User: The target is a bacterial EVE domain-containing protein: MKYWISIVSRDHVRGVVGGFTQANHGKLWALRKMSKGDKLIFYSLKTHFEDGEPLQSFTALGEITDDEPYQAEMGADFHPWRCTVRFEKIQEVPIRCLIDKRDFIAIQEALST
The starting design is a 70-residue minibinder: SPLIASLPIPDDDGQPYRLFVQQLSNDRHYRAFLVDPNGNLVDRHEFELDDDDDPDDQTIVELFDLDKLQ

Predicted starting complex, target first:
């Protein structure tokens, strides 16, 4: 089982939390690397693509539920590749939030070695 | 290096790992830490987002493979 991070705007996350992930403007190659049962962490630098406000937060968490990607029908000449994702409800977590003291100590010890 | 976010990652067995991500020198350079249910650091991985015009350009990056941890 692998853990993956998806870098997308919050608006993108809100469009996909209905049950899927999409990458590289609907291309297959990155999706093909994931397997059923893998965990997907969504991280958003901005609220919107291009002109959004800074956000720098984890915006969703999910699990890949299909064995293989599928193509969606989105209109004439647009059939983006997707993976089905079971999303978990999380509050958005800024990258600059406080952490548990025990976890902080473990990380500090690792950095010292 | 200012900040580490904590995100519990649920497991079917109810033994969640925790992911921490530290932003390094810029908004494209990160270090991820994986902490087991007992609080032990079990892996770390440094990654860099591609130098695209927009860092939110639908990128997926592998962080950890739990089957290959010691």
């Amino acid at each position: 089982m692998k853990y993956w991070i998806s870098i997308v705007s919050r608006d993108h996350v809100r469009g996909v939390v209905g049950g899927f992930t999409q990458a590289n403007h609907g291309k297959l190659w990155a999706l093909r690397k994931m397997s059923k049962g893998d965990k997907l962490i969504f991280y958003s630098l901005k609220t919107h693509f291009e002109d959004g406000e800074p956000l720098q937060s984890f915006t969703a968490l999910g699990e890949i539920t299909d064995d293989e990607p599928y193509q969606a029908e989105m209109g004439a000449d647009f059939h983006p590749w997707r993976c089905t994702v079971r999303f978990e409800k999380i509050q958005e977590v800024p990258i600059r939030c406080l952490i548990d003291k025990r976890d902080f100590i473990a990380i500090q010890e690792a950095l010292s070695t | 290096s200012p900040l580490i976010a904590s995100l519990p990652i649920p497991d079917d067995d109810g033994q969640p790992y925790r992911l921490f991500v530290q932003q390094l020198s810029n908004d494209r350079h990160y270090r991820a830490f994986l902490v087991d249910p007992n609080g032990n650091l079990v892996d770390r991985h440094e990654f860099e987002l591609d130098d695209d015009d927009d860092p939110d350009d639908q990128t997926i990056v592998e962080l950890f493979d739990l089957d290959k941890l010691q």
Where does it sit?

Model: The binder's fifth strand pairs with the target's first, making backbone hydrogen bonds to target Y3, I5 and I7. The binder loop before it meets target N24 and H25, while the binder's other strands cover target I41, Y43, F58 and I95 and reach helical I107 and L111. All structures and outcomes here are computed predictions, with no binding measured.

User: What does D54S+F64I do to the starting design?

Model: Computed binding goes down sharply, and no reliable pose emerges. Binder D54 originally lies against target F49, while F64, on the pairing strand, rests on target Y3 and hydrogen-bonds to its backbone. This variant cannot separate the two swaps.

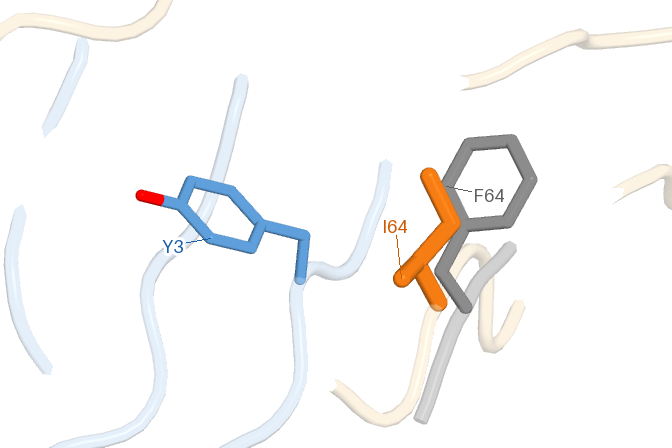
F64I beside target Y3, with the old side chain gray, the new one orange and target residues blue. Each close-up shows one of several predicted models, with close polar atoms joined by dashes; the discussion ignores those that don't recur across predictions.

User: And F64V alone?

Model: It is predicted to be strongly deleterious, again without a trustworthy pose. Valine generally suits strands, so the likely problem is losing the broad ring against target Y3.

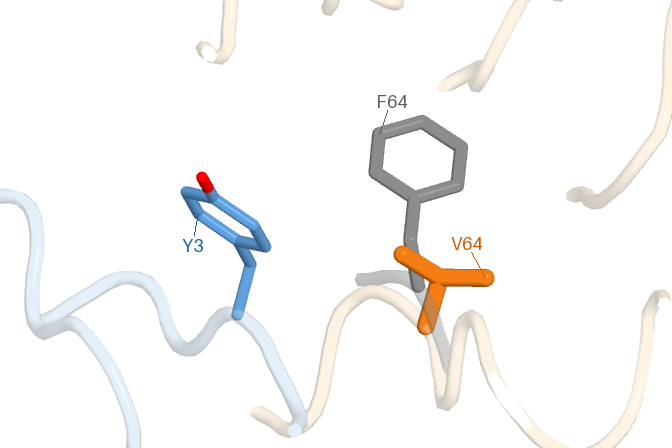
F64V beside target Y3.

User: What about I9D+V35N?

Model: Predicted affinity decreases. Binder I9, in the first strand, lies against target Y3 and I41; aspartate keeps no steady contact, and position 35 has none either way. The binder shifts, its first strand losing touch with target F58, R96 and I99. A charge probably suits that hydrophobic patch poorly, though V35N may contribute.

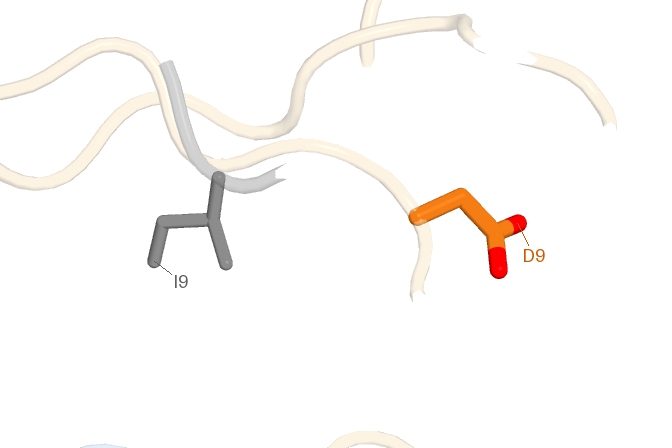
I9D, with the old binder laid onto the new pose and no target residue near enough to draw.

User: How does F64M fare?

Model: It brings a large predicted loss, with no dependable pose. Methionine is long and hydrophobic, so greasiness alone seems insufficient beside target Y3. The flat aromatic ring may be what matters.

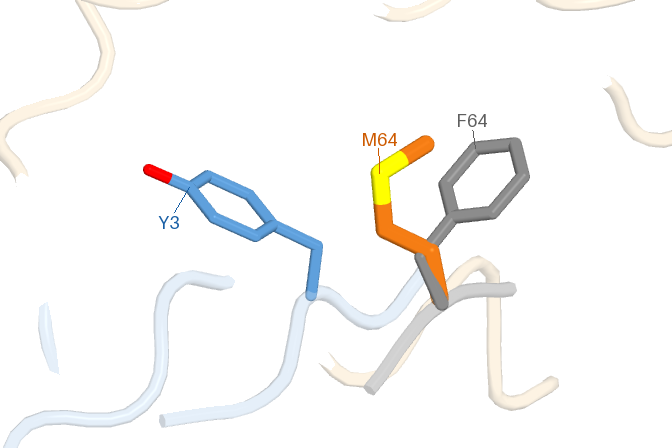
F64M beside target Y3.

User: What happens with L3F+Q58E?

Model: The modelled interface improves, making this the running best. Binder position 3, in the first strand, still leans on target R96, now with a ring that can suit arginine's flat charged group. In the loop, E58 keeps glutamine's contacts, including backbone bonds to target I7 and N24, and adds a hydrogen bond to target H12. Either swap could be responsible.

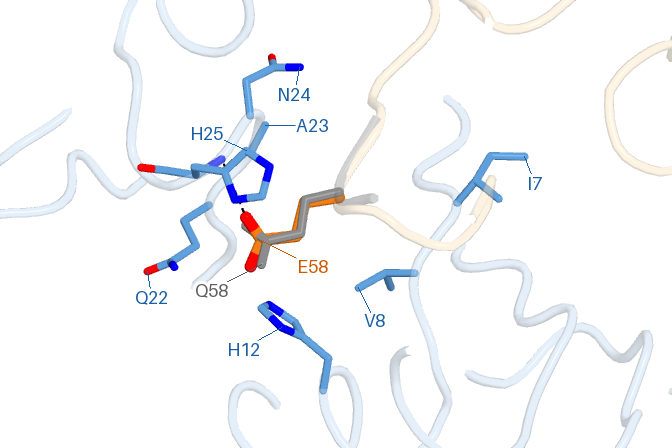
Q58E among target I7, H12, N24 and H25.

User: And V61L on top of that?

Model: Computed binding goes up, and this becomes the running best. Binder position 61, on the pairing strand, makes the same backbone bond to target I5, so its own contacts do not explain the gain. Leucine may adjust how the binder settles: binder F3, Y30 and L49 newly touch target L98, I95 and L45, respectively, although E58 loses its bond to target H12.

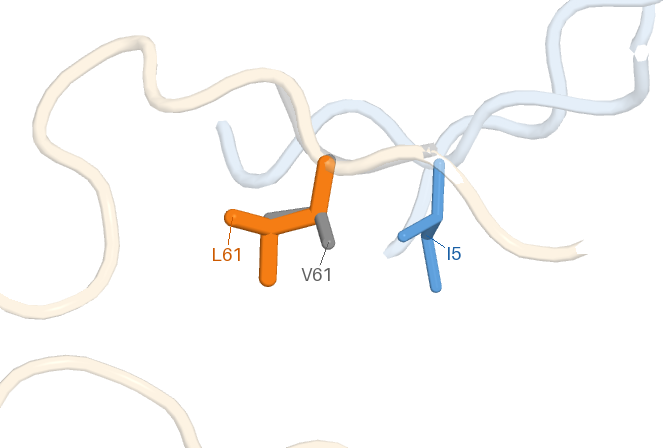
V61L beside target I5.

User: What does Q23R+E58G do?

Model: Predicted affinity increases, so both swaps join the running best. In the binder's second strand, R23 keeps the hydrogen bond to target Q56, and its longer side chain also reaches target I95. G58 gives up its packing and retains only the backbone bond to target N24, while binder I4 gains one to target R96. Arginine's reach or glycine's flexibility could be helping; neither is isolated.

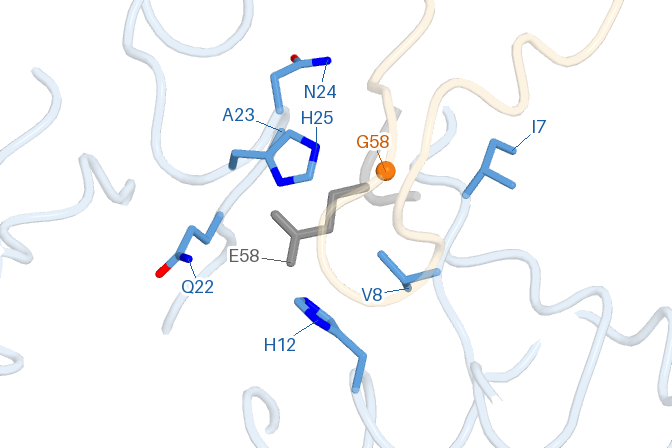
E58G among target I7, H12, N24 and H25.

User: How about I4L+Y17D?

Model: The pair is predicted to be neutral, and the running best stays. Binder L4 trades the backbone bond to target R96 for packing against target I99 and I107. In the second strand, D17 hardly reaches target Y3, where tyrosine rested. With a new salt bridge from binder D54 to target K46, gains and losses may cancel.

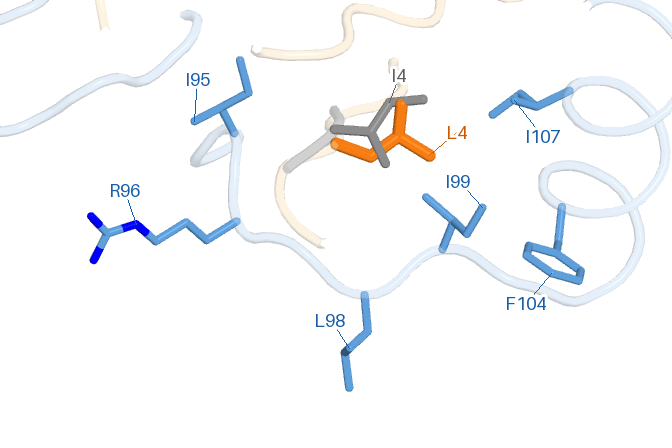
I4L near target R96, I99 and I107.

User: And D57E+L66F?

Model: The modelled interface deteriorates. Binder loop residue D57 hydrogen-bonds to target Q22 and the backbones of H25 and G26. Glutamate loses these while keeping the backbone bond to target N24, perhaps because it is too long for this turn. Binder F66 makes leucine's contacts with target M1 and Y3, so D57E is the likelier cause, without being isolated.

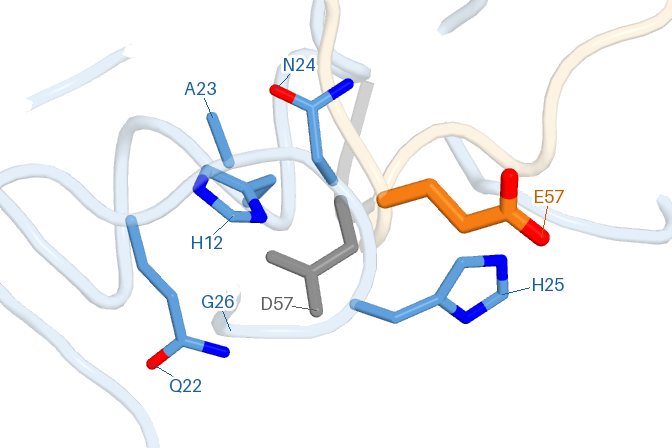
D57E beside target Q22, N24, H25 and G26.

User: What about D27Y+F33W?

Model: Computed binding is essentially unchanged, and neither swap is kept. Binder loop position 27 only grazes the target with either side chain. In the third strand, the larger ring at 33 moves from target I107 to L111, apparently exchanging one hydrophobic contact for another.

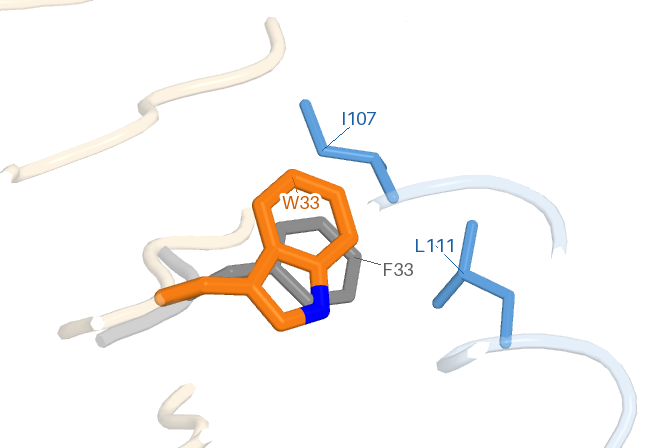
F33W beside target I107 and L111.

User: What comes of D57S+F64V?

Model: Predicted affinity decreases steeply, and the pose is unresolved. Serine removes the binder carboxylate beside target H25 and G26, and valine removes the ring on target Y3. F64V alone does comparable damage in the starting design, so this says little about serine.

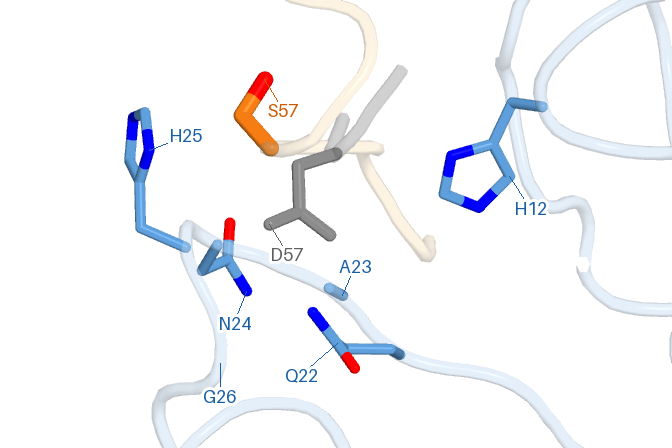
D57S beside target Q22, N24, H25 and G26.

User: And L49R?

Model: Computed binding goes far down. Binder L49 sits in a loop against target I7 and L45, and arginine keeps only I7. Placing a charge between these hydrophobic side chains is probably costly.

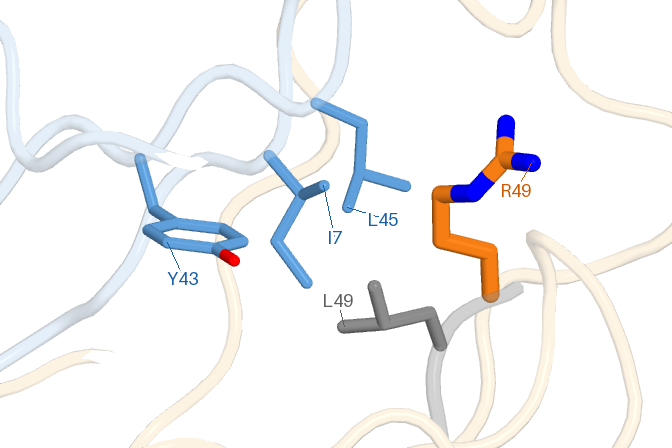
L49R near target I7, Y43 and L45.

User: How does G39F+L41P fare?

Model: The modelled interface deteriorates greatly. Both positions lie in a binder loop facing the target's last helix. G39 only brushes target A110, whereas F39 presses on D103 and I107; P41 touches A110 in place of leucine's partner, L111. Replacing glycine and introducing proline both restrict the backbone, which may outweigh the added packing.

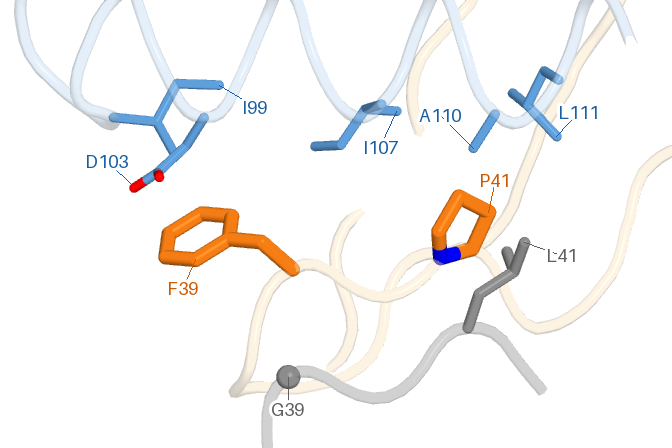
G39F+L41P beside target D103, I107, A110 and L111.

User: What about P2G+A5S?

Model: This gives a heavy predicted loss. Near the binder's N-terminus, G2 loses proline's backbone bond to target L98. Binder A5 nestles against target F58 and I95; serine keeps F58 and bonds to the backbone of target Q56, but leaves I95. Contacts with target R96 and C97 also vanish. A looser terminus or a hydroxyl in a hydrophobic spot could explain it.

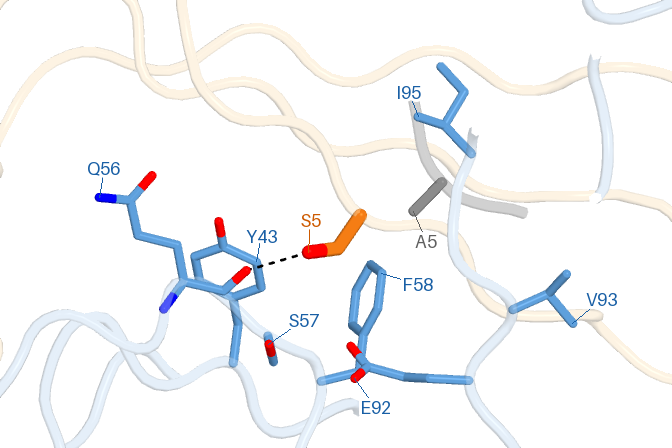
A5S near target Q56, F58 and I95.

User: And Y30F?

Model: Predicted affinity decreases substantially. Binder Y30, in the third strand, hydrogen-bonds to target Y43 and packs against it and I95. Phenylalanine loses all of this and just skims target L45, suggesting that the hydroxyl holds the ring in place.

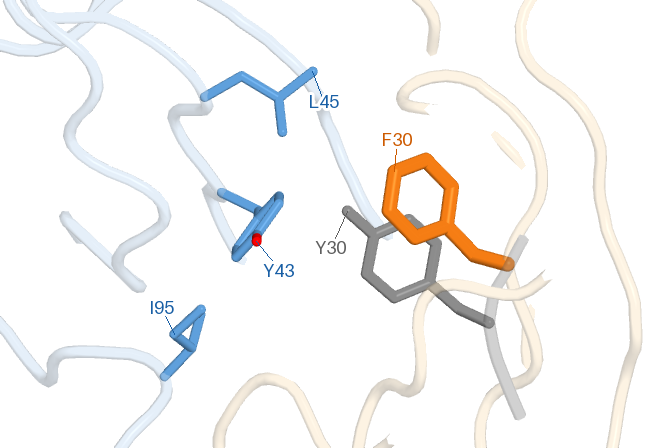
Y30F near target Y43, L45 and I95.

User: What does I9V do?

Model: It is predicted to be highly deleterious. In the running best, binder I9 touches target Y3, K39, I41 and L61, but valine reaches only Y3. Neighboring binder P10 also loses target K39 and L61. Together with I9D, this suggests the pocket needs a hydrophobic side chain with isoleucine's reach.

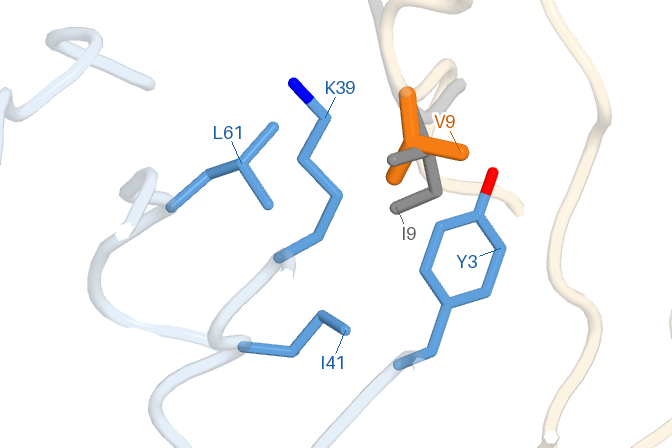
I9V among target Y3, K39, I41 and L61.

User: How about D67L?

Model: Computed binding goes down markedly, and the binder adopts a different pose. Binder D67, just beyond the pairing strand, hydrogen-bonds to the backbone of target M1, whereas leucine ends up against target I7. The polar contact may help keep the strands aligned.

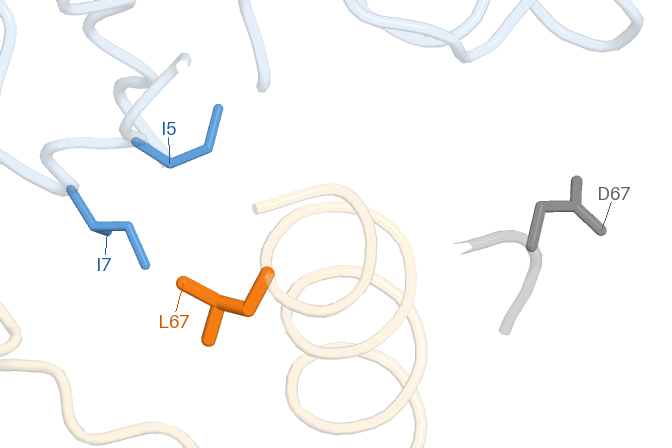
D67L near target I5 and I7, with the old binder laid onto the new pose.

User: Which design comes out best overall?

Model: It carries L3F+Q23R+Q58G+V61L relative to the start, with a large predicted gain and a confidently modelled interface: SPFIASLPIPDDDGQPYRLFVQRLSNDRHYRAFLVDPNGNLVDRHEFELDDDDDPDDGTILELFDLDKLQ

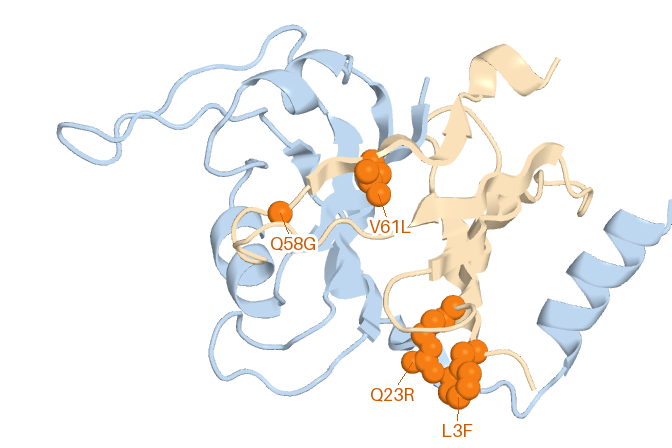
The final complex, with the target pale blue, the binder pale orange and side chains that differ from the start as orange spheres.

User: So what does this target want from a binder?

Model: The predictions favor a strand paired along target Y3 to I7, with leucine at binder 61, phenylalanine at 64 against target Y3, and aspartate at 67 for target M1. Around it, they favor isoleucine at binder 9 by target I41 and L61, tyrosine at 30 for target Y43, and leucine at 49 between target I7 and L45.

Paired swaps give weaker support to binder F3 on target R96, R23 by target Q56 and I95, and D57 and G58 at the target's N24 turn, and to keeping binder P2, A5, G39 and L41. Binder positions 4, 17, 27 and 33 look more tolerant.

The predictions argue against removing the ring at binder 64 or the hydroxyl at 30, shortening 9, putting charges into the hydrophobic patches, or making 67 hydrophobic.